The starting design is an antibody Fv, a heavy and a light variable domain, directed at the phosphotransferase system EIIB protein from Gleimia. All structures and binding outcomes here are computed predictions, not measurements.

Target: MLKKEQVQQLIEALGGSDNIEAVEPCITRLRFEIIDPAKVDVAKLRQPLCYGATVLGKAVQVIVGPEAEILLDDFVEQLG

Starting design: VH: EVKLVESGGDLVKPGGSLKLSCAASGFTFSNYYMSWVRQTPDKRLEWVATINGSGDRIYYPDSVKGRFTISRDNAKNTLYLQMSSLKSEDTAMYYCAREIIISPFTMAYWGQGTTVTVSS VL: DIELTQSPSSLTVTAGEKVTMSCKSSQSLFNSDTGLNYLTWYQQKPGQPPKLLIYWASRRASGVPDRFTGSGSGRDFTLTISSVQAEDLAVYYCQNSLNNTVTFGAGTKLELK

In silico complex, binder last:
Amino acid sequence: MLKKEQVQQLIEALGGSDNIEAVEPCITRLRFEIIDPAKVDVAKLRQPLCYGATVLGKAVQVIVGPEAEILLDDFVEQLG
Amino acid sequence: EVKLVESGGDLVKPGGSLKLSCAASGFTFSNYYMSWVRQTPDKRLEWVATINGSGDRIYYPDSVKGRFTISRDNAKNTLYLQMSSLKSEDTAMYYCAREIIISPFTMAYWGQGTTVTVSS
Amino acid sequence: DIELTQSPSSLTVTAGEKVTMSCKSSQSLFNSDTGLNYLTWYQQKPGQPPKLLIYWASRRASGVPDRFTGSGSGRDFTLTISSVQAEDLAVYYCQNSLNNTVTFGAGTKLELK
């Protein structure tokens, strides 16, 4: 179970809560829809925060490990 | 608190047009998917339209495609539904809904609705 | 289009009883890429808009009591209320959202004696 601090850092690296339209788990990944790609800090989305990151336009995927789905409660809590 | 208030429902003749509005408050409107869902007199729920926060992704079922247009004005925190070529089957209570950010097409917050009646 | 069939159409129970209702889909709602079932449950009390109960078949929305449990996968889904309370008088709808399209079941009306 990853900590609330990791979710906070992910949101910051993605350009803040107002820059995220959607997030969805995909086994070990989280898939984000982003509003402004220029606000994404790709370097921060990689080690040590995530195992990897892919950015293609407004789509961002990060590899967070086998408990990606567990992080979603913290996302709902912090993005609300 | 999240608040959604629909308006613009009216009695309209078949073939007519009507524009619905939904005023949103209590959240950052521009980053959420928004939907219109209607409830017909027999209490069935029917999805009508969905638009993403930035407005560049829009979805309709075939039953309204080409007749209805969803739009939003993020500066005014307002969602719209422009309806045209109205039919008796379009008679319903129309709800504005905000989706949950982690599950697209899952409507977490709903307004109280506005009634559209299409009758001769 | 994916059709959802809810049964029973209505039921009447005594407060404190366990209630189970079914939602059956004409197609599997499981997406192997995400590992999720795209089935949602809503509660609609008289005179109110629908309220989100459960999404992804089994995940409770915030503030939903533990007595509500969603289960099932693929084409067969169940909503269970472990001990019905007076405030649970409502119509319960299931919803599909697979592939960016939305359909609803016709609802199950829950009444209390």
């Amino acid at each position: 179970m990853l900590k609330k601090e990791q979710v906070q850092q992910l949101i910051e690296a993605l350009g803040g809560s107002d820059n995220i339209e959607a997030v969805e788990p995909c086994i070990t990944r989280l898939r984000f829809e982003i509003i402004d790609p220029a606000k994404v800090d790709v370097a921060k989305l990689r080690q040590p925060l995530c195992y990897g990151a892919t950015v293609l336009g407004k789509a961002v995927q990060v590899i967070v490990g086998p408990e990606a789905e567990i992080l979603l409660d913290d996302f709902v809590e912090q993005l609300g | 608190e999240v608040k959604l208030v629909e308006s613009g429902g009216d009695l309209v003749k078949p073939g007519g047009s009507l524009k619905l509005s939904c005023a949103a408050s209590g959240f950052t409107f521009s980053n959420y998917y928004m939907s219109w869902v209607r409830q017909t007199p027999d209490k069935r729920l029917e999805w009508v339209a969905t638009i993403n926060g930035s407005g560049d992704r829009i979805y309709y079922p075939d039953s309204v495609k080409g007749r209805f247009t969803i739009s939003r004005d993020n500066a005014k925190n307002t969602l719209y539904l422009q309806m045209s070529s109205l039919k008796s089957e379009d008679t319903a209570m129309y709800y504005c809904a905000r989706e949950i950010i982690i599950s697209p097409f899952t409507m977490a917050y709903w307004g109280q609705g506005t009634t559209v009646t299409v009758s001769s | 289009d994916i059709e959802l069939t809810q049964s029973p159409s209505s039921l009447t129970v005594t407060a404190g009883e366990k209630v189970t209702m079914s939602c059956k889909s004409s197609q599997s709602l499981f997406n192997s890429d995400t590992g999720l079932n795209y089935l949602t449950w809503y509660q609609q009390k008289p005179g109110q808009p629908p309220k989100l109960l459960i999404y992804w078949a089994s995940r409770r929305a915030s503030g939903v009591p533990d007595r509500f449990t969603g289960s099932g996968s693929g084409r067969d889904f169940t909503l269970t209320i472990s001990s019905v309370q007076a405030e649970d008088l409502a119509v319960y709808y299931c919803q599909n959202s697979l592939n960016n399209t939305v359909t609803f079941g016709a609802g199950t009306k829950l009444e209390l004696k």

Residues are numbered sequentially along each chain. Heavy CDR-H1 lies against target S17, D18 and L79, while CDR-H2 meets target E21, E33 and K58. In CDR-H3, heavy I101 and I102 cover a hydrophobic patch including target V23, L72, V76 and L79. The light chain rests on target P25 and forms salt bridges with target R31, E69 and D73.

Each step is compared with the reference, the best design so far.

## Step 1: Heavy 54, light 33

Are heavy S54→T and light D33→V positive, negative or null for affinity? Strongly negative, by prediction. Heavy S54 hydrogen-bonds to target E21, and light D33 pairs with target R31. Valine cannot form that salt bridge, and threonine adds bulk, but the variant has no reliable pose and neither mutation can be singled out.

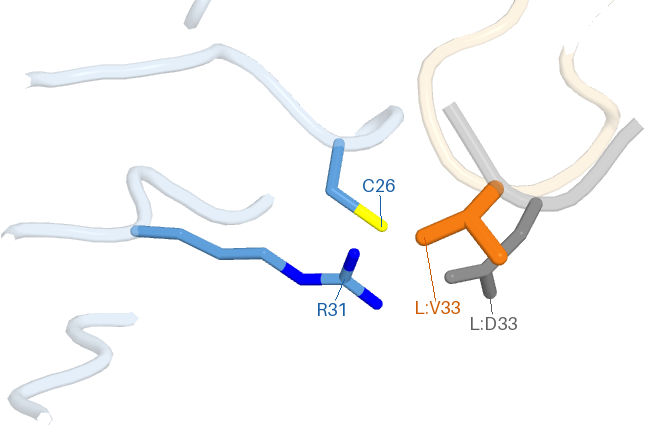
Light D33→V laid onto the earlier pose near target C26 and R31, with the old side chain gray, the new one orange and target residues blue. Here and below, any dashes link polar atoms that lie close in one sampled model; a bond that most other predictions lack is treated as absent in the text.

## Step 2: Heavy 31, light 36

Are heavy N31→K and light L36→R likely to hurt the interaction? No, it probably stays about the same. In CDR-H1, lysine keeps a hydrogen bond to the target S17 backbone and trades one with I20 for one with L79. In CDR-L1, arginine swaps packing against target P25 for a salt bridge with E69. Gains and losses may cancel.

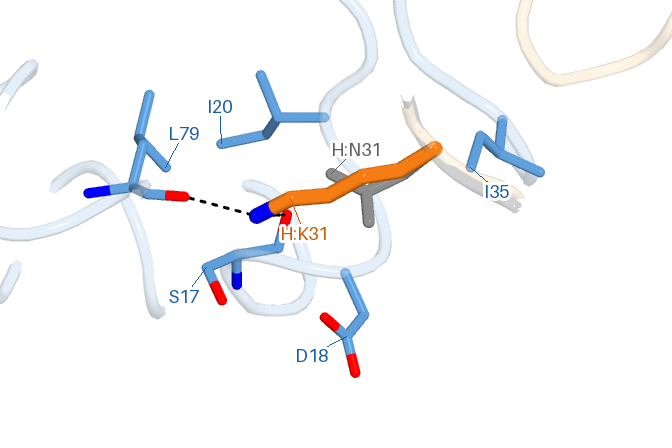
Heavy N31→K with target S17, D18, I20, I35 and L79.

## Step 3: Light 36

Does light L36→V cost us any binding? Yes, a loss is predicted. Leucine rests against target P25, which the shorter valine may struggle to reach, though the variant's placement is too uncertain to tell.

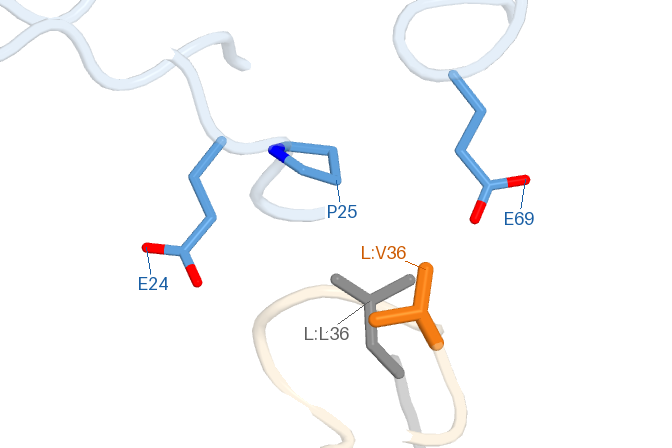
Light L36→V with target E24, P25 and E69.

## Step 4: Heavy 57

Does the heavy R57→H variant lose affinity? Yes, it is expected to. This CDR-H2 arginine forms a salt bridge with target E33. Histidine is shorter and mostly uncharged, so it probably cannot substitute; no dependable pose emerges.

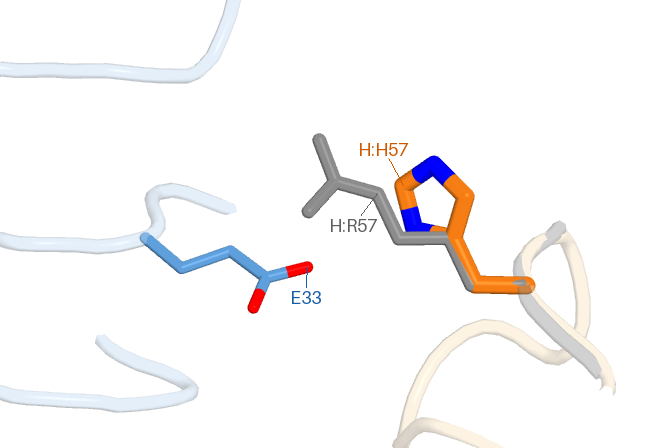
Heavy R57→H with target E33.

## Step 5: Heavy 107

How does heavy M107→P rate as a change to binding? Beneficial, most likely, and it joins the reference. Neither residue makes steady contact with the target, so contacts do not explain the gain. Proline might stiffen the base of CDR-H3.

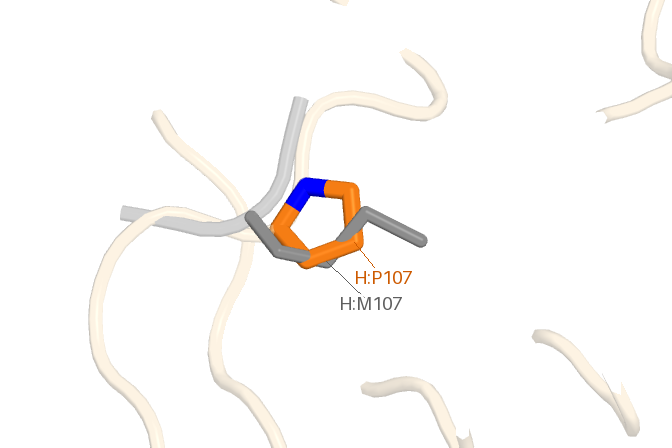
Heavy M107→P, with no target residue close enough to draw.

## Step 6: Heavy 29

Is heavy F29→K positive, negative or null for affinity? Positive, most likely, and it is carried forward. Phenylalanine has no lasting target contact, whereas lysine lies against target S17 and D18 and hydrogen-bonds to the I20 backbone. Heavy T28 shifts from target D18 to the L79 backbone, and heavy N31 reaches target I35. A flexible, positive side chain may suit this acidic edge, or the benefit may come from CDR-H1 resettling.

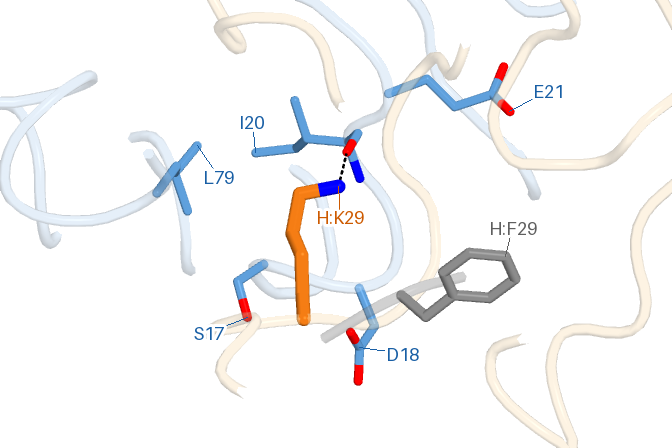
Heavy F29→K, with the old binder laid onto the new pose, near target S17, D18, I20, E21 and L79.

## Step 7: Heavy 52

Is heavy N52→R likely to hurt the interaction? Yes, it probably does. In CDR-H2, asparagine's hydrogen bond to target E21 gives way to salt bridges with E21 and E33, but heavy R57 loses its own bridge to E33. The long arginine may simply displace an existing partner.

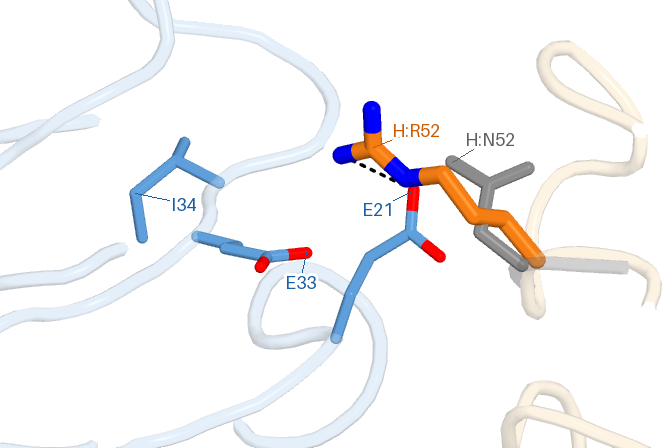
Heavy N52→R with target E21, E33 and I34.

## Step 8: Heavy 102

Does heavy I102→M cost us any binding? Yes, computed binding falls. Methionine keeps isoleucine's contacts with target L72 and V76 and adds V23, but heavy R98 and I101 lose hydrogen bonds to the target G80 backbone. The stiffer, branched isoleucine may seat the loop better.

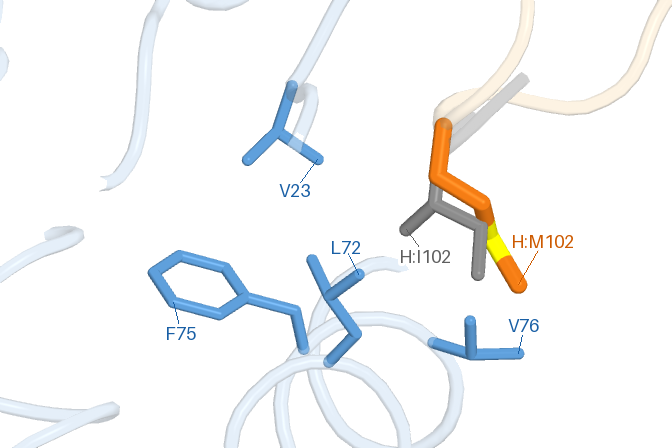
Heavy I102→M with target V23, L72, F75 and V76.

## Step 9: Heavy 53

Does the heavy G53→T variant lose affinity? Yes, according to the prediction. Threonine keeps glycine's backbone hydrogen bond to target E21 and adds side-chain contacts there, while heavy N31 loses its hold on target D18. Extra bulk may strain this CDR-H2 turn or nudge CDR-H1.

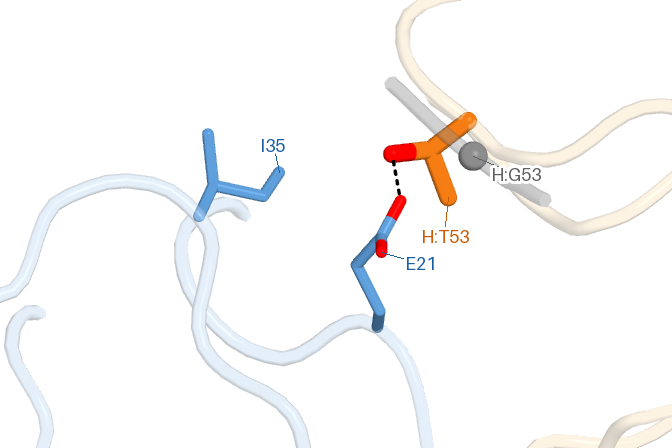
Heavy G53→T with target E21 and I35.

## Step 10: Heavy 57

How does heavy R57→K rate as a change to binding? Neutral, most likely, so arginine stays. Lysine preserves the salt bridge with target E33. Taken with histidine's result, this suggests the position needs a long, positively charged side chain.

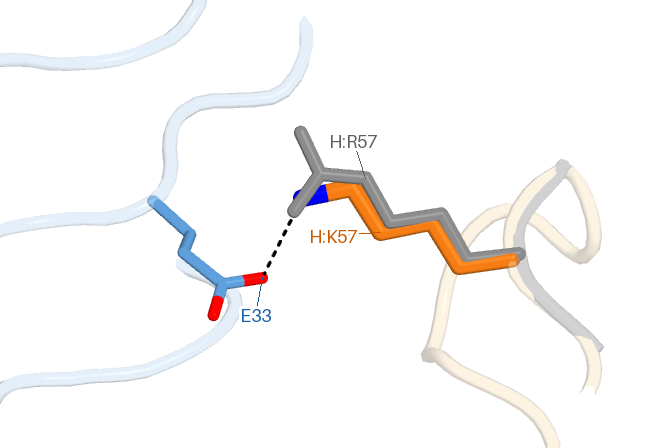
Heavy R57→K with target E33.

## Step 11: Heavy 31 and 100

Are heavy N31→M and heavy I100→F positive, negative or null for affinity? Null, most likely, and neither is kept. Methionine still lies against target D18 and I35, and phenylalanine meets target V76 as isoleucine does. Similar packing may explain the tie, though opposing effects could be hidden.

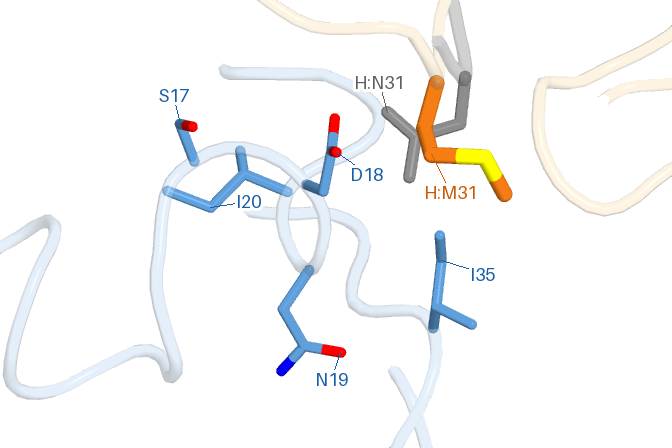
Heavy N31→M with target S17, D18, N19, I20 and I35.

## Step 12: Heavy 32 and 99

Are heavy Y32→D and heavy E99→Y likely to hurt the interaction? Yes, a large loss is predicted. Heavy Y32 leans on target L79 and hydrogen-bonds to its backbone, while heavy E99 only grazes target G80. Neither replacement holds a target contact. Losing the aromatic ring at heavy 32 is a plausible cause, but the pair cannot be separated.

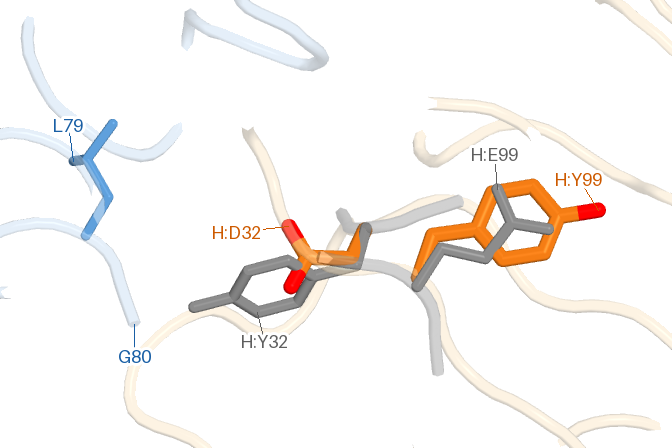
Heavy Y32→D and E99→Y with target L79 and G80.

## Step 13: Heavy 52

Does heavy N52→D cost us any binding? Yes, modelled binding weakens. Aspartate still touches target E21, but replaces the hydrogen bond with a like charge that probably repels it. Since arginine also fares worse, a compact, neutral hydrogen-bond donor seems to fit best.

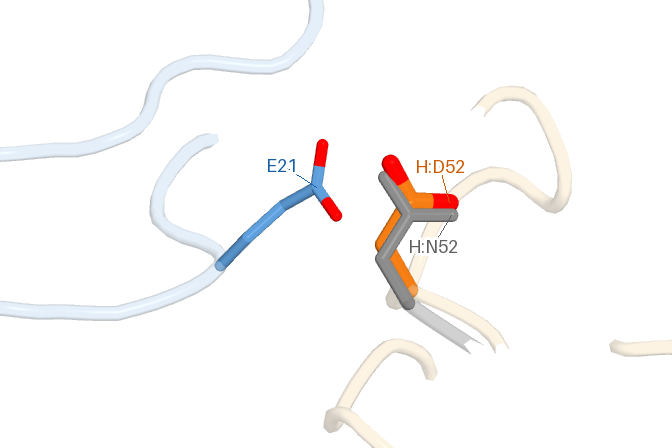
Heavy N52→D with target E21.

## Step 14: Heavy 102

Does the heavy I102→D variant lose affinity? Yes, predicted affinity drops sharply, and the pose becomes unreliable. Isoleucine nestles against target L72 and V76, where burying a charge would be costly. With methionine also worse, both hydrophobicity and shape appear to matter.

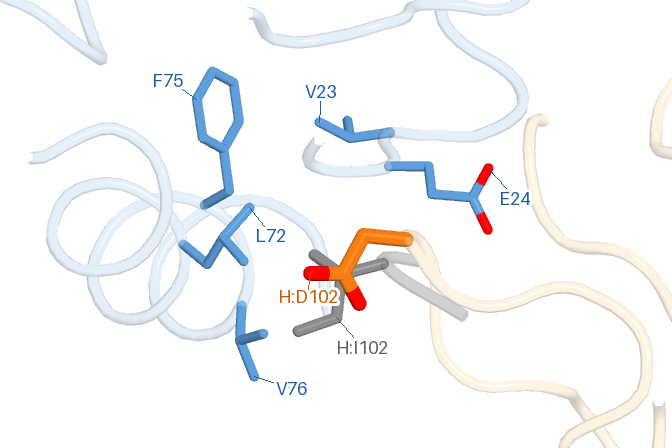
Heavy I102→D laid onto the earlier pose near target V23, E24, L72, F75 and V76.

## Step 15: Heavy 99, light 36

How do heavy E99→G and light L36→V rate as changes to binding? Beneficial, most likely, and both join the reference. Glycine gives up glutamate's faint contact with target G80, and valine only brushes target P25. Meanwhile, heavy I100 settles against target G80 and heavy N31 bonds to the target S17 and I20 backbones, as heavy K29 loses its contacts with those two. Glycine may let CDR-H3 relax, but it is not tested alone, and valine's earlier loss comes from a different reference.

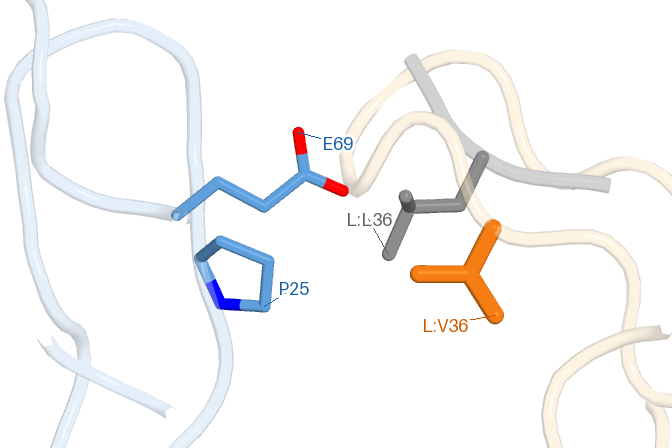
Light L36→V with target P25 and E69.

## What the target wants

The best design carries heavy F29→K, E99→G and M107→P with light L36→V. Its predicted binding is far better than the starting design's, and its interface is modelled with confidence.

Final design: VH: EVKLVESGGDLVKPGGSLKLSCAASGFTKSNYYMSWVRQTPDKRLEWVATINGSGDRIYYPDSVKGRFTISRDNAKNTLYLQMSSLKSEDTAMYYCARGIIISPFTPAYWGQGTTVTVSS VL: DIELTQSPSSLTVTAGEKVTMSCKSSQSLFNSDTGVNYLTWYQQKPGQPPKLLIYWASRRASGVPDRFTGSGSGRDFTLTISSVQAEDLAVYYCQNSLNNTVTFGAGTKLELK

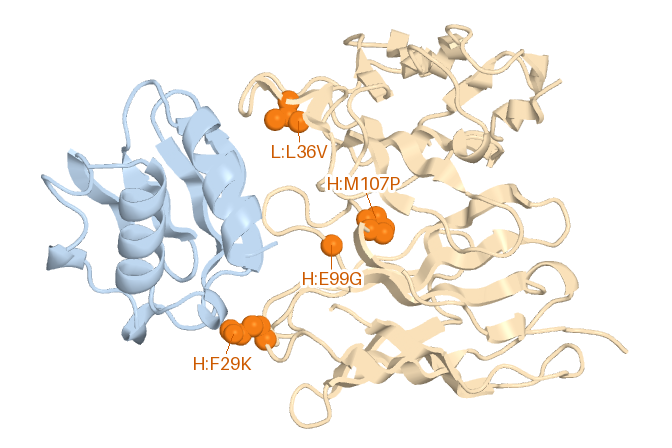
The whole final complex, with the target pale blue, the binder pale orange and side chains that differ from the start as orange spheres.

The predictions favor a hydrophobic CDR-H3 tip, particularly isoleucine at heavy 102 against target V23, L72 and V76. Heavy I100 and I101 extend that surface toward target L79 and G80. Heavy Y32 holds the target L79 backbone, and light W56 covers target P25 and L72.

Around the acidic residues, they favor compact, neutral side chains facing target E21 (heavy N52, G53 and S54), arginine or lysine at heavy 57 for target E33, and lysine at heavy 29 beside target D18. Proline at heavy 107 is favored without any steady target contact.

They argue against charge on the hydrophobic patch, an acid or a long arginine at heavy 52, added bulk at heavy 53 and histidine at heavy 57. They also discourage adding contacts at the expense of those a neighboring residue already makes.